# Shaping a nanobody against a DUF2187 protein

The starting design was a nanobody (VHH) of 126 residues, with three variable loops, CDR1, CDR2 and CDR3. It had no reliably predicted position on its target, a DUF2187 domain-containing protein from Lacticaseibacillus.

Target sequence: MDAITRDAIVACAANGNMEHDFIGQVVKVYENSALVQILEHHADDRMNARELLHQVVISLRQMTVMTPGRPAEEEAAEALESVG

Starting design: QVQLQESGGGLVQAGGSLRLSCAASGSKTAILYGGWYRQAPGKEREFVAGIGISGRTNYADSVKGRFTISRDNAKNTVYLQMNSLKPEDTAVYYCAVNEIYDYDEVPIEPSEMNYWGQGTQVTVSS

Structure prediction before any mutation:
């Protein structure tokens, strides 16, 4: 069970914006979701991905980490530094 | 800045095999898309094979069934296994990588690839 952090590569389940599962890179993590850069998608989602400018906000519960991103400790440290 | 080092080229008789390797260094992020291109004398550089982060592959029609692209993410390396080589496969082979891509745009044009190796010569004699 890997934490979802910036730069992680994630497999994302189909949702209201993408008709099929897709693969992306986490750009930014929110409380219950993340902004994901779409990297690979089903051919039937070509127009959907283009309309989204290849970025989509998707629920954390709909993604699985394929490659870990930045360590959770590093993310927390950076968040504390930017709040100040 | 990503630096690429190709190896594995050489002279081989028709029907033979070669395995090319492309090792990437100088980047802390994973190589997201890797590709092999080739250029014969007097011709434009052309796409040969590509592989995305998921392992999804694409091949030029002229090499399908004979060439296999693969990757080893732990070594940050992309490979091209070339079987049943023909004299027409003679070219300089280049690896190229991008740190961001849209798979919908594969095969990616050479002008759209950000990082290139120096190239390795493959010569197939009859």
């Amino acid at each position: 069970m890997d934490a979802i952090t910036r730069d992680a590569i994630v497999a994302c389940a189909a949702n209201g914006n993408m008709e099929h599962d897709f693969i992306g890179q986490v750009v930014k993590v929110y409380e219950n979701s993340a902004l994901v850069q779409i990297l690979e998608h089903h051919a039937d989602d070509r127009m959907n991905a283009r309309e989204l400018l290849h970025q989509v906000v998707i629920s954390l519960r709909q993604m699985t980490v394929m490659t870990p991103g930045r360590p959770a400790e590093e993310e927390a440290a950076e968040a504390l530094e930017s709040v100040g | 800045q990503v630096q690429l080092q190709e190896s594995g080229g050489g002279l081989v008789q028709a029907g033979g095999s070669l395995r090319l390797s492309c090792a990437a260094s100088g980047s802390k992020t994973a190589i997201l898309y890797g590709g092999w291109y080739r250029q014969a004398p007097g011709k434009e550089r052309e796409f040969v094979a590509g592989i995305g982060i998921s392992g999804r592959t694409n091949y030029a029609d002229s090499v399908k069934g004979r060439f296999t692209i693969s990757r080893d993410n732990a070594k940050n390396t992309v490979y091209l296994q070339m079987n049943s080589l023909k004299p027409e496969d003679t070219a300089v082979y280049y690896c190229a990588v991008n740190e961001i891509y849209d798979y919908d745009e594969v095969p990616i044009e050479p002008s759209e690839m950000n990082y290139w190796g120096q190239g390795t010569q493959v010569t197939v004699s009859s």

All structures, and all verdicts on whether binding rose or fell, came from computation rather than measurement. Residues are numbered sequentially along each chain, not by an antibody scheme. Each step applied substitutions to the working design, the best binder so far, and was judged against it.

## Step 1: L32K, I53M, S54G and D104S

These substitutions touched all three loops, at positions with no established target contacts. Once they were made, the predicted interaction was undermined. The variant also lacked a dependable pose, so contacts offered no explanation, and the starting design was kept.

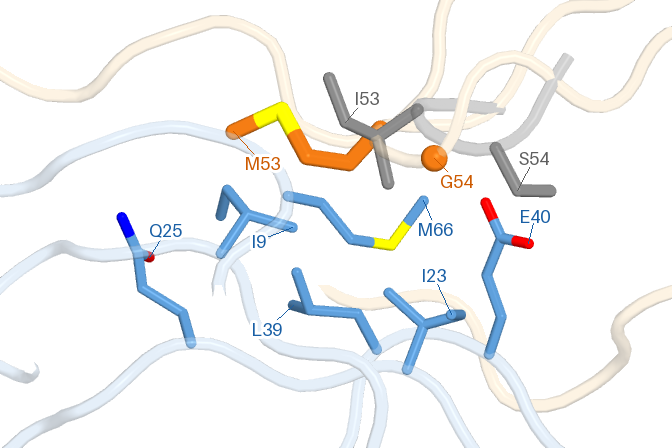
I53M and S54G near target Ile9, Ile23, Leu39 and Glu40, with old side chains in gray, new ones in orange and target residues in blue. Each close-up shows one of several predicted models, with close polar atoms joined by dashes; a bond that most other predictions lack is treated as absent in the text.

## Step 2: R56S and Y101V

Binder Arg56 in CDR2 and Tyr101 in CDR3, neither with a known partner, gave way to smaller residues. Swapping these in left a weaker predicted binder. Its placement remained uncertain, and the pair was dropped.

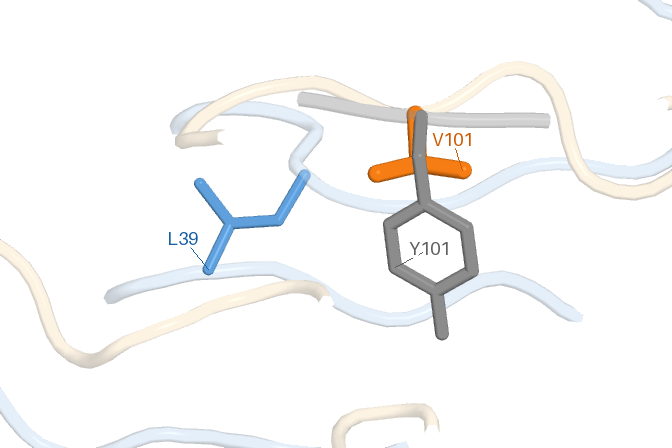
Y101V beside target Leu39, with the old binder laid onto the new pose.

## Step 3: L32F, G52I, Y101R and D102S

This set enlarged binder positions 32 and 52 and made CDR3 more positive, again with no contacts to go on. Modelled engagement of the target waned. No trustworthy pose emerged, and the set was discarded.

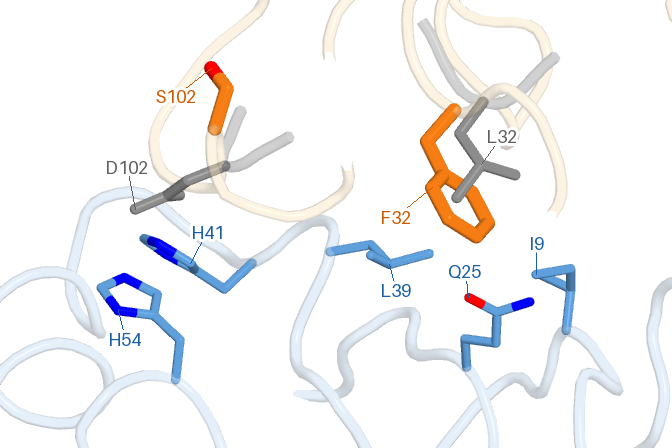
L32F and D102S with target Gln25, Leu39, His41 and His54.

## Step 4: L32R, I53N, D102S and D104W

Here two hydrophobic binder residues became polar and two CDR3 aspartates were removed, all without defined partners. Predicted binding was diminished. With the pose still unresolved, no cause could be assigned, and the starting design stayed.

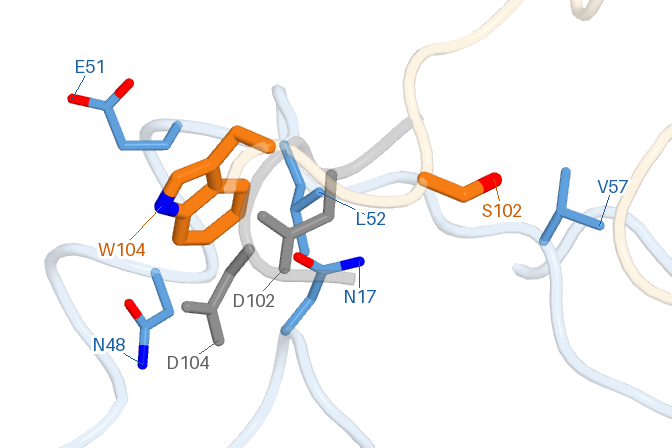
D104W and D102S near target Asn48, Glu51 and Leu52, with the old binder laid onto the new pose.

## Step 5: I53V

Binder Ile53 in CDR2, which had no assignable contact, was shortened by one carbon. The predicted affinity conferred by I53V exceeded that of the starting design, and the variant became the working design.

A credible pose now appeared. Val53 rested against target Ile9, and its backbone hydrogen-bonded to target Glu40. Valine keeps isoleucine's branched, hydrophobic character and perhaps fitted this strand surface more easily, though there was no reliable earlier pose for comparison.

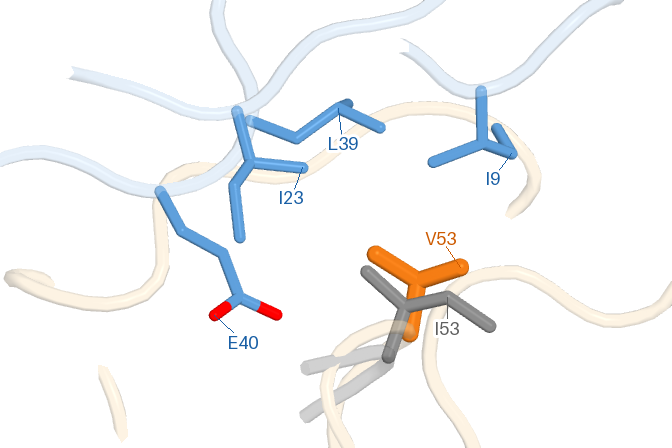
I53V among target Ile9, Ile23, Leu39 and Glu40.

## Step 6: G52A and Y101S

Binder Gly52 only grazed target Glu40, while Tyr101 lay against target Leu39 and Glu40 and hydrogen-bonded to the latter. Once both substitutions were made, the predicted interaction was severely undermined.

The defined pose vanished. This arrangement may have relied on the tyrosine's contacts, but the effect of G52A could not be separated out. Neither substitution was kept.

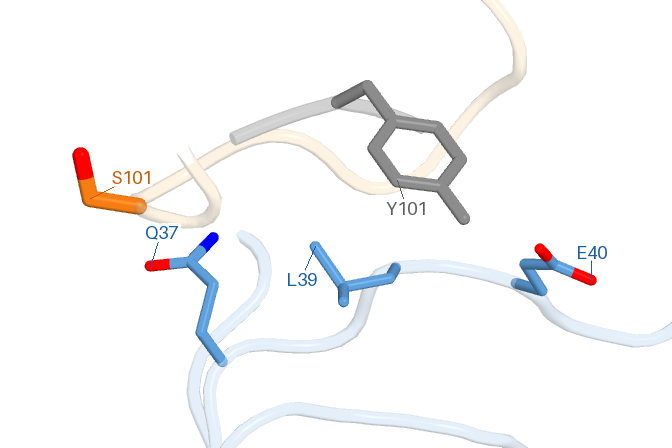
Y101S near target Gln37, Leu39 and Glu40, with the variant laid onto the earlier design's pose.

## Step 7: L32P, I100E, Y101A and D102F

In CDR1, binder Leu32 touched target Leu39. In CDR3, Ile100 touched target Gln37, Tyr101 met Leu39 and Glu40, and Asp102 hydrogen-bonded to target His41 and His54. Swapping in the four substitutions left a much stronger predicted binder, and all were carried forward.

The pose shifted. Binder Pro32 still met target Leu39, but Glu100 now lay against the two histidines, hydrogen-bonding to His41. Phe102 covered target His41, Ala43 and Arg46. The backbone of Ala101 paired with that of target Leu39 and His41, while binder Tyr103 gave up its backbone bond to Leu39. Binder Thr29, Ala30 and Val53 gained contacts with target Gln37, Gln25 and Ile23, respectively.

CDR3 seemed to have slid along the target, allowing strand-like backbone pairing with an acid and an aromatic ring on either side. No single substitution could claim the gain.

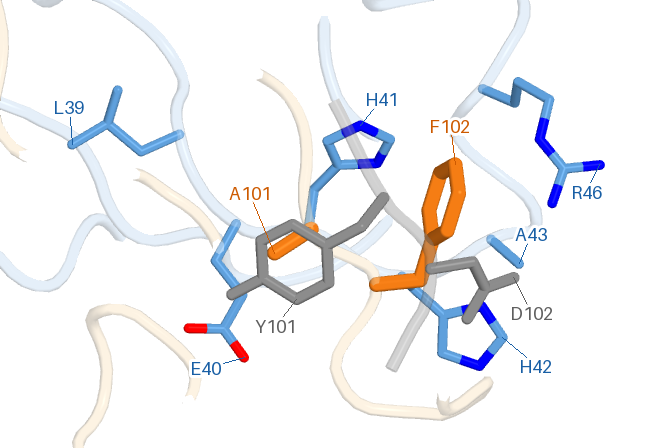
D102F and Y101A along target Leu39, Glu40, His41, Ala43 and Arg46, with the old binder laid onto the new pose.

## Step 8: S54E and F102W

Binder Ser54 hydrogen-bonded to target Glu40 through both backbone and side chain, and Phe102 covered target His41, Ala43 and Arg46. Modelled engagement by this variant waned sharply.

Trp102 kept the same partners. Glu54 reached target Ile23 and Met66, but lost the hydrogen bonds and brought a negative charge close to Glu40. Replacing a donor with a repelling group was the likelier cause, and the pair was rejected.

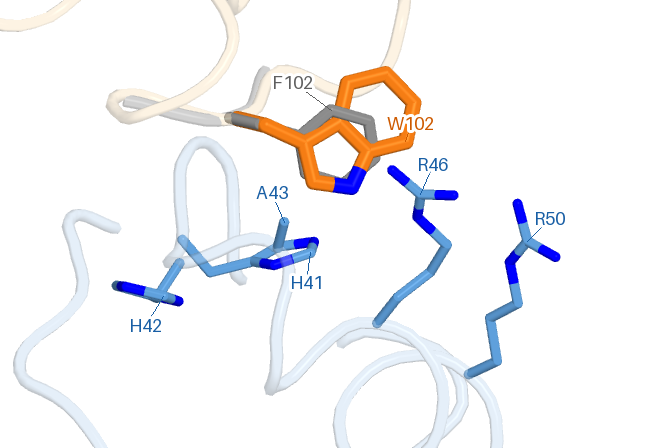
F102W beside target His41, Ala43 and Arg46.

## Step 9: T29F, S54N, A101L and Y103E

Binder Thr29 touched target Gln37, Ser54 bonded to Glu40, and Ala101 paired with the target backbone. Tyr103 lay along target Glu40, His41 and His42 and hydrogen-bonded to the backbone of Asp21. Predicted binding was greatly diminished by the four substitutions.

Phe29 spread onto target Gln25 and Val27, and Leu101 preserved the pairing. However, Glu103 retained only a backbone bond to His41. Asn54 kept a side-chain bond to Glu40 but not the backbone one, and binder Val53 lost its hold on Ile23 and Glu40. These losses probably outweighed any gain, and the set was abandoned.

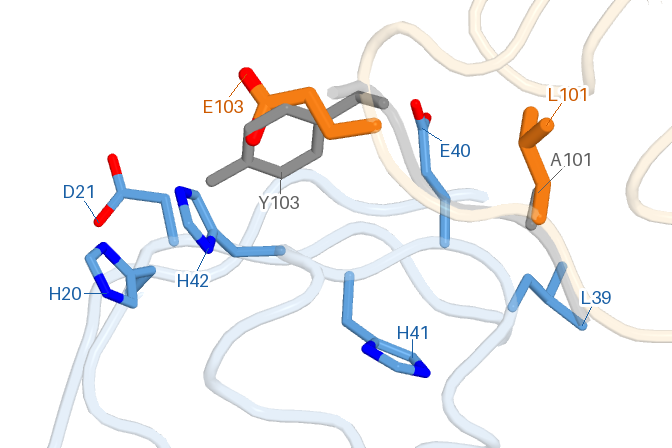
Y103E and A101L with target Asp21, Leu39, Glu40, His41 and His42.

## Step 10: T29D and A101H

Binder Thr29 rested on target Gln37, while Ala101 touched Glu40 and paired with Leu39 and His41. The predicted affinity conferred by T29D and A101H trailed far behind that of the working design.

Asp29 left Gln37 and only brushed target Gln25, whereas His101 kept alanine's contacts. A short, charged group may have suited the surface near position 29 poorly, but the contacts did not fully explain so large a drop. Both were discarded.

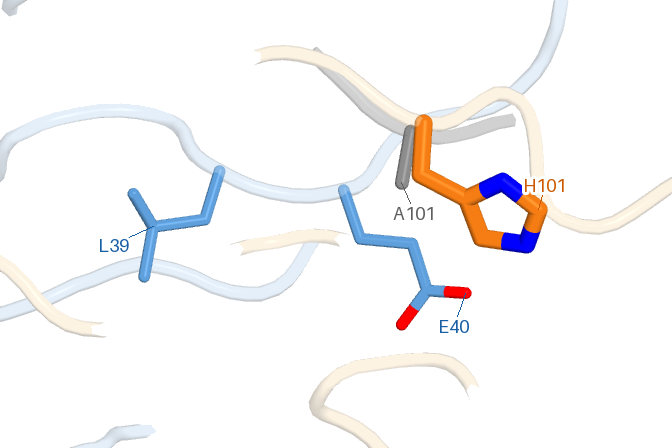
A101H next to target Leu39 and Glu40.

## Step 11: E100S

Binder Glu100 lay against target His41 and His54 and hydrogen-bonded to His41. Once E100S was made, the predicted interaction was undermined.

Ser100 made only glancing contact with target Leu39 and His54. Further along CDR3, Tyr103 lost its bond to target Asp21, and Asp104 no longer nestled against His42. Serine was probably too short to reach the histidines properly and steady the loop. Glu100 was retained.

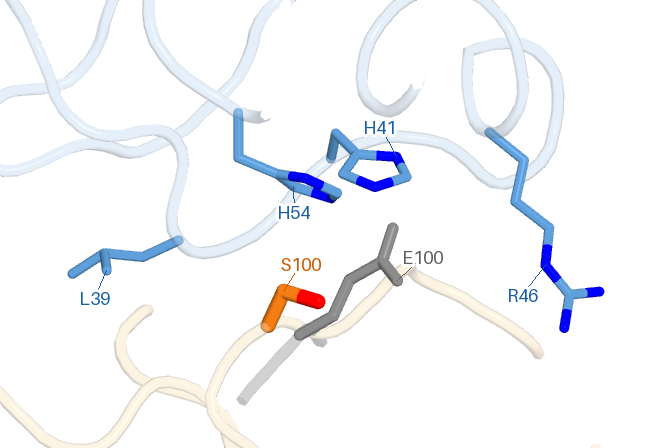
E100S with target Leu39, His41, Arg46 and His54.

## Step 12: T29N, G52R, F102H and Y103K

Binder Thr29 touched target Gln37 and Gly52 skimmed Glu40, while the rings of Phe102 and Tyr103 covered the target loop around His41. Swapping in this set left a much weaker predicted binder.

Asn29 kept its contact, and Arg52 formed a salt bridge with target Glu40. Yet His102 and Lys103 scarcely reached the loop, and binder Glu100 lost His41. The new ion pair apparently could not repay the loss of broad aromatic contact, and the working design stood.

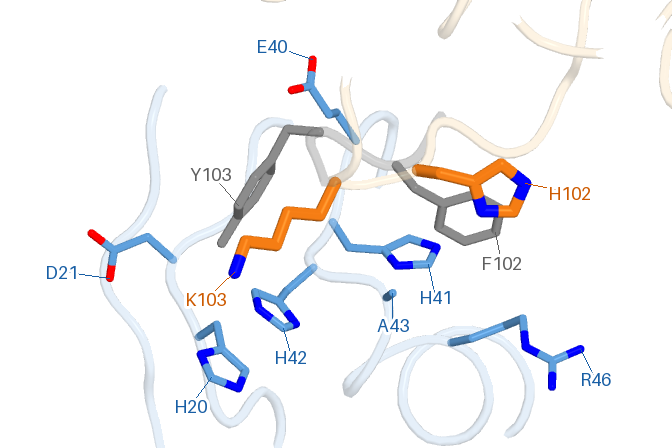
Y103K and F102H near target Asp21, His41, His42, Ala43 and Arg46.

## Step 13: T29F and G52L

Binder Thr29 reached only target Gln37, and Gly52 had little contact with Glu40. Modelled engagement by this variant intensified, and it became the working design.

Phe29 lay across target Gln25, Val27 and Gln37, Leu52 settled against Glu40, and binder Ser54 gained contact with Ile23. Both larger side chains plausibly buried more surface while sparing the key hydrogen bonds, although their shares were unknown. Phe29 had made the same contacts in step 9, a reminder that a failed combination does not condemn each member.

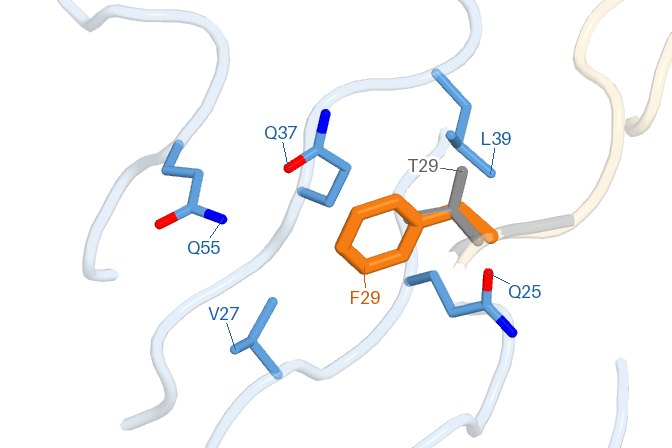
T29F over target Gln25, Val27 and Gln37.

## Step 14: S54L and E100D

Here binder Ser54, which touched target Ile23 and bonded to Glu40, was changed along with Glu100, the partner of target His41 and His54. Predicted binding was strongly diminished.

Asp100 hydrogen-bonded to both histidines. Leu54 met target Ile9, Ile23 and Met66 but forfeited the bonds to Glu40, which made it the likelier culprit. Binder Val53 also lost Ile23, and Tyr103 lost Asp21. Neither substitution was adopted.

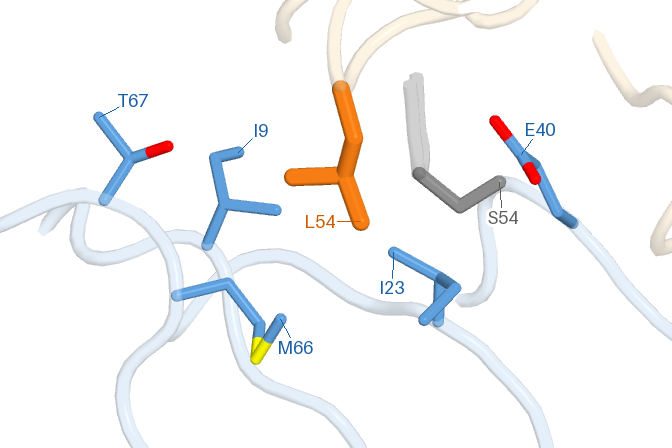
S54L among target Ile9, Ile23, Glu40 and Met66.

## Step 15: F29N, L52Y, A101D and D104G

Binder Phe29 covered target Gln25, Val27 and Gln37, Leu52 touched Glu40, and Ala101 paired with the target backbone. Asp104 hydrogen-bonded to target His42 and the backbone of Ala43. The predicted affinity conferred by this set fell far short of the working design's.

The pose moved. Asn29 kept only Gln37, Tyr52 stayed on Glu40, and Gly104 had no lasting contact. Asp101 bonded to target His41 and His54 instead of pairing backbones, while binder Glu100 and Phe102 lost His41. The new acid may have competed for the histidines and pulled CDR3 out of register. The set was rejected.

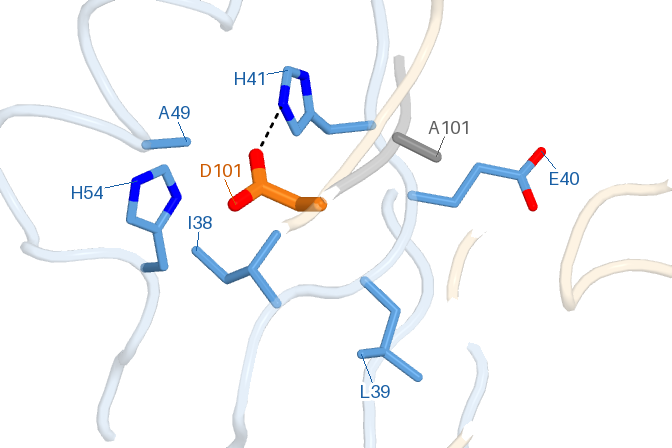
A101D near target Leu39, Glu40, His41 and His54, with the old binder laid onto the new pose.

## Step 16: S54V and F102Q

Binder Ser54 was bonded to target Glu40, and Phe102 spanned target His41, Ala43 and Arg46. Once the two substitutions were made, the predicted interaction was badly undermined.

Val54 touched target Ile23 and Met66 without bonding to Glu40, and Gln102 reached only Ala43. Binder Glu100 gained a salt bridge to target Arg50, but Asp104 loosened its grip. Either substitution could have caused the decline, and both were dropped.

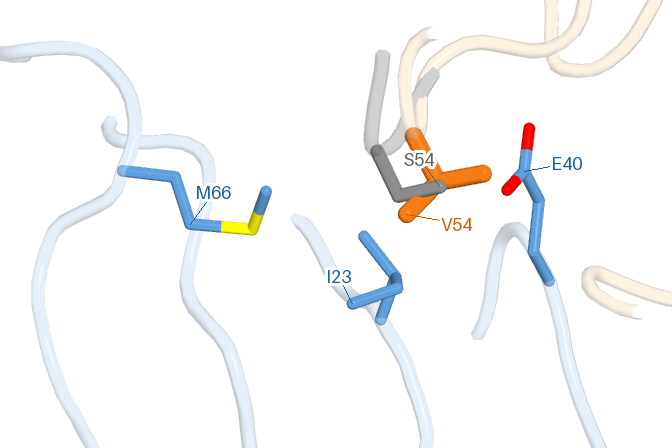
S54V with target Ile23, Glu40 and Met66.

## Step 17: S54V

This step changed only binder Ser54, the neighbor of target Ile23 and hydrogen-bond partner of Glu40. Swapping in valine left a much weaker predicted binder.

Val54 again traded the Glu40 bonds for contact with Ile23 and Met66, and binder Phe29, Val53 and Tyr103 each lost a contact. S54V was thus enough for a large loss without F102Q, probably because valine cannot replace the hydroxyl as a donor. Serine stayed.

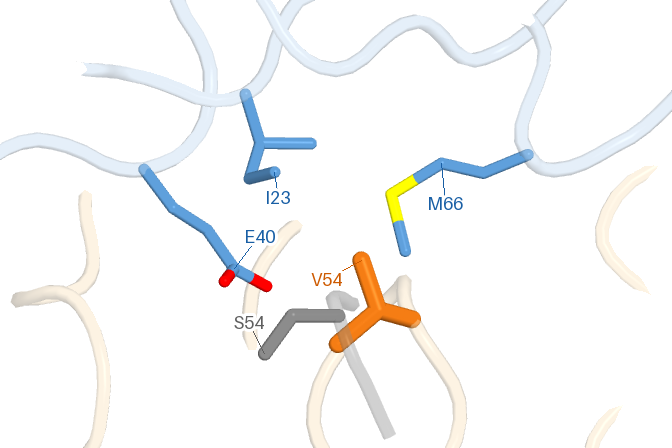
The lone S54V substitution beside target Ile23, Glu40 and Met66.

## Step 18: S54Y

Binder Ser54, lying against target Ile23 and bonded to Glu40, was replaced by a much larger hydroxyl-bearing residue. Modelled engagement by the S54Y variant waned steeply.

Tyr54 touched only target Met66, and binder Val53 came away from Ile9 and Ile23. A hydroxyl at the end of a ring was presumably too distant to serve Glu40, and the bulk may have pried CDR2 away. The substitution was not kept.

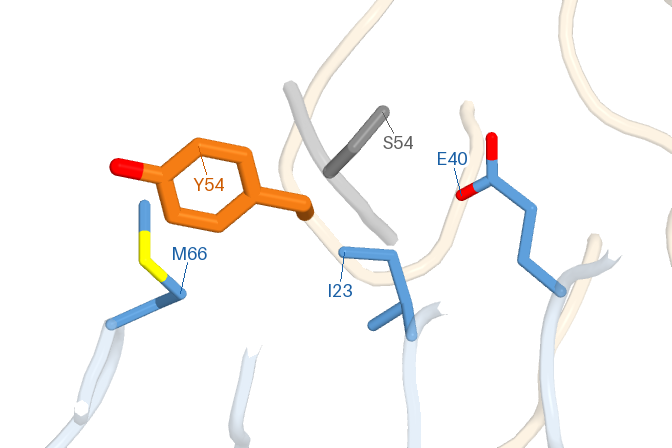
S54Y near target Ile23, Glu40 and Met66.

## The final design

The best design came from step 13 and carried T29F, L32P, G52L, I53V, I100E, Y101A and D102F. It was predicted to bind far better than the start, with a confidently modelled interface.

Final design: QVQLQESGGGLVQAGGSLRLSCAASGSKFAIPYGGWYRQAPGKEREFVAGILVSGRTNYADSVKGRFTISRDNAKNTVYLQMNSLKPEDTAVYYCAVNEEAFYDEVPIEPSEMNYWGQGTQVTVSS

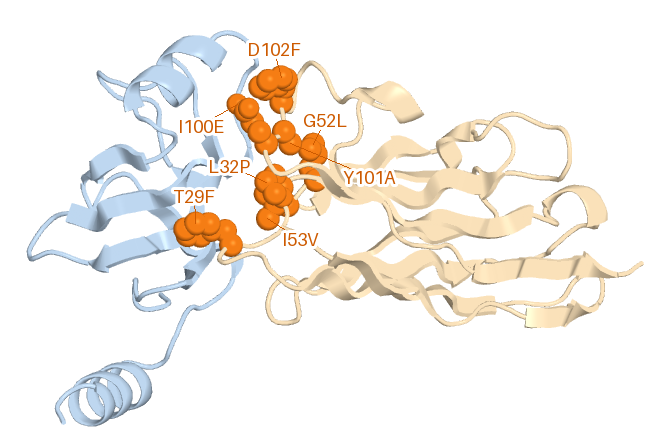
The final complex, with the target in pale blue, the binder in pale orange and side chains that differ from the start as orange spheres.

## What this target wants from a binder

The predictions favored a CDR3 running along target Leu39 to Ala43, held by backbone bonds from binder Ala101 and Tyr103. Around that pairing, they favored an acid at 100 for target His41 and His54, and aromatic rings at 102 and 103 to cover the loop. Binder Asp104 bonded to target His42 and Ala43, and Glu105 formed a salt bridge with the helical Arg46, though neither was tested alone.

On the target's strands, the favored binder residues were largely hydrophobic: Phe29 over Gln25, Val27 and Gln37, Pro32 on Leu39, Leu52 against Glu40, and a compact Val53 on Ile9 and Ile23. The clearest preference was for serine at binder position 54, small and able to hydrogen-bond to target Glu40.

The predictions argued against hydrophobic, bulky or acidic residues at 54 and against shrinking Glu100 to serine. Less directly, they disfavored polar replacements for the CDR3 rings and an acid at 101. Added contacts, even salt bridges, did not rescue variants that disturbed the hold on target Glu40 and His41.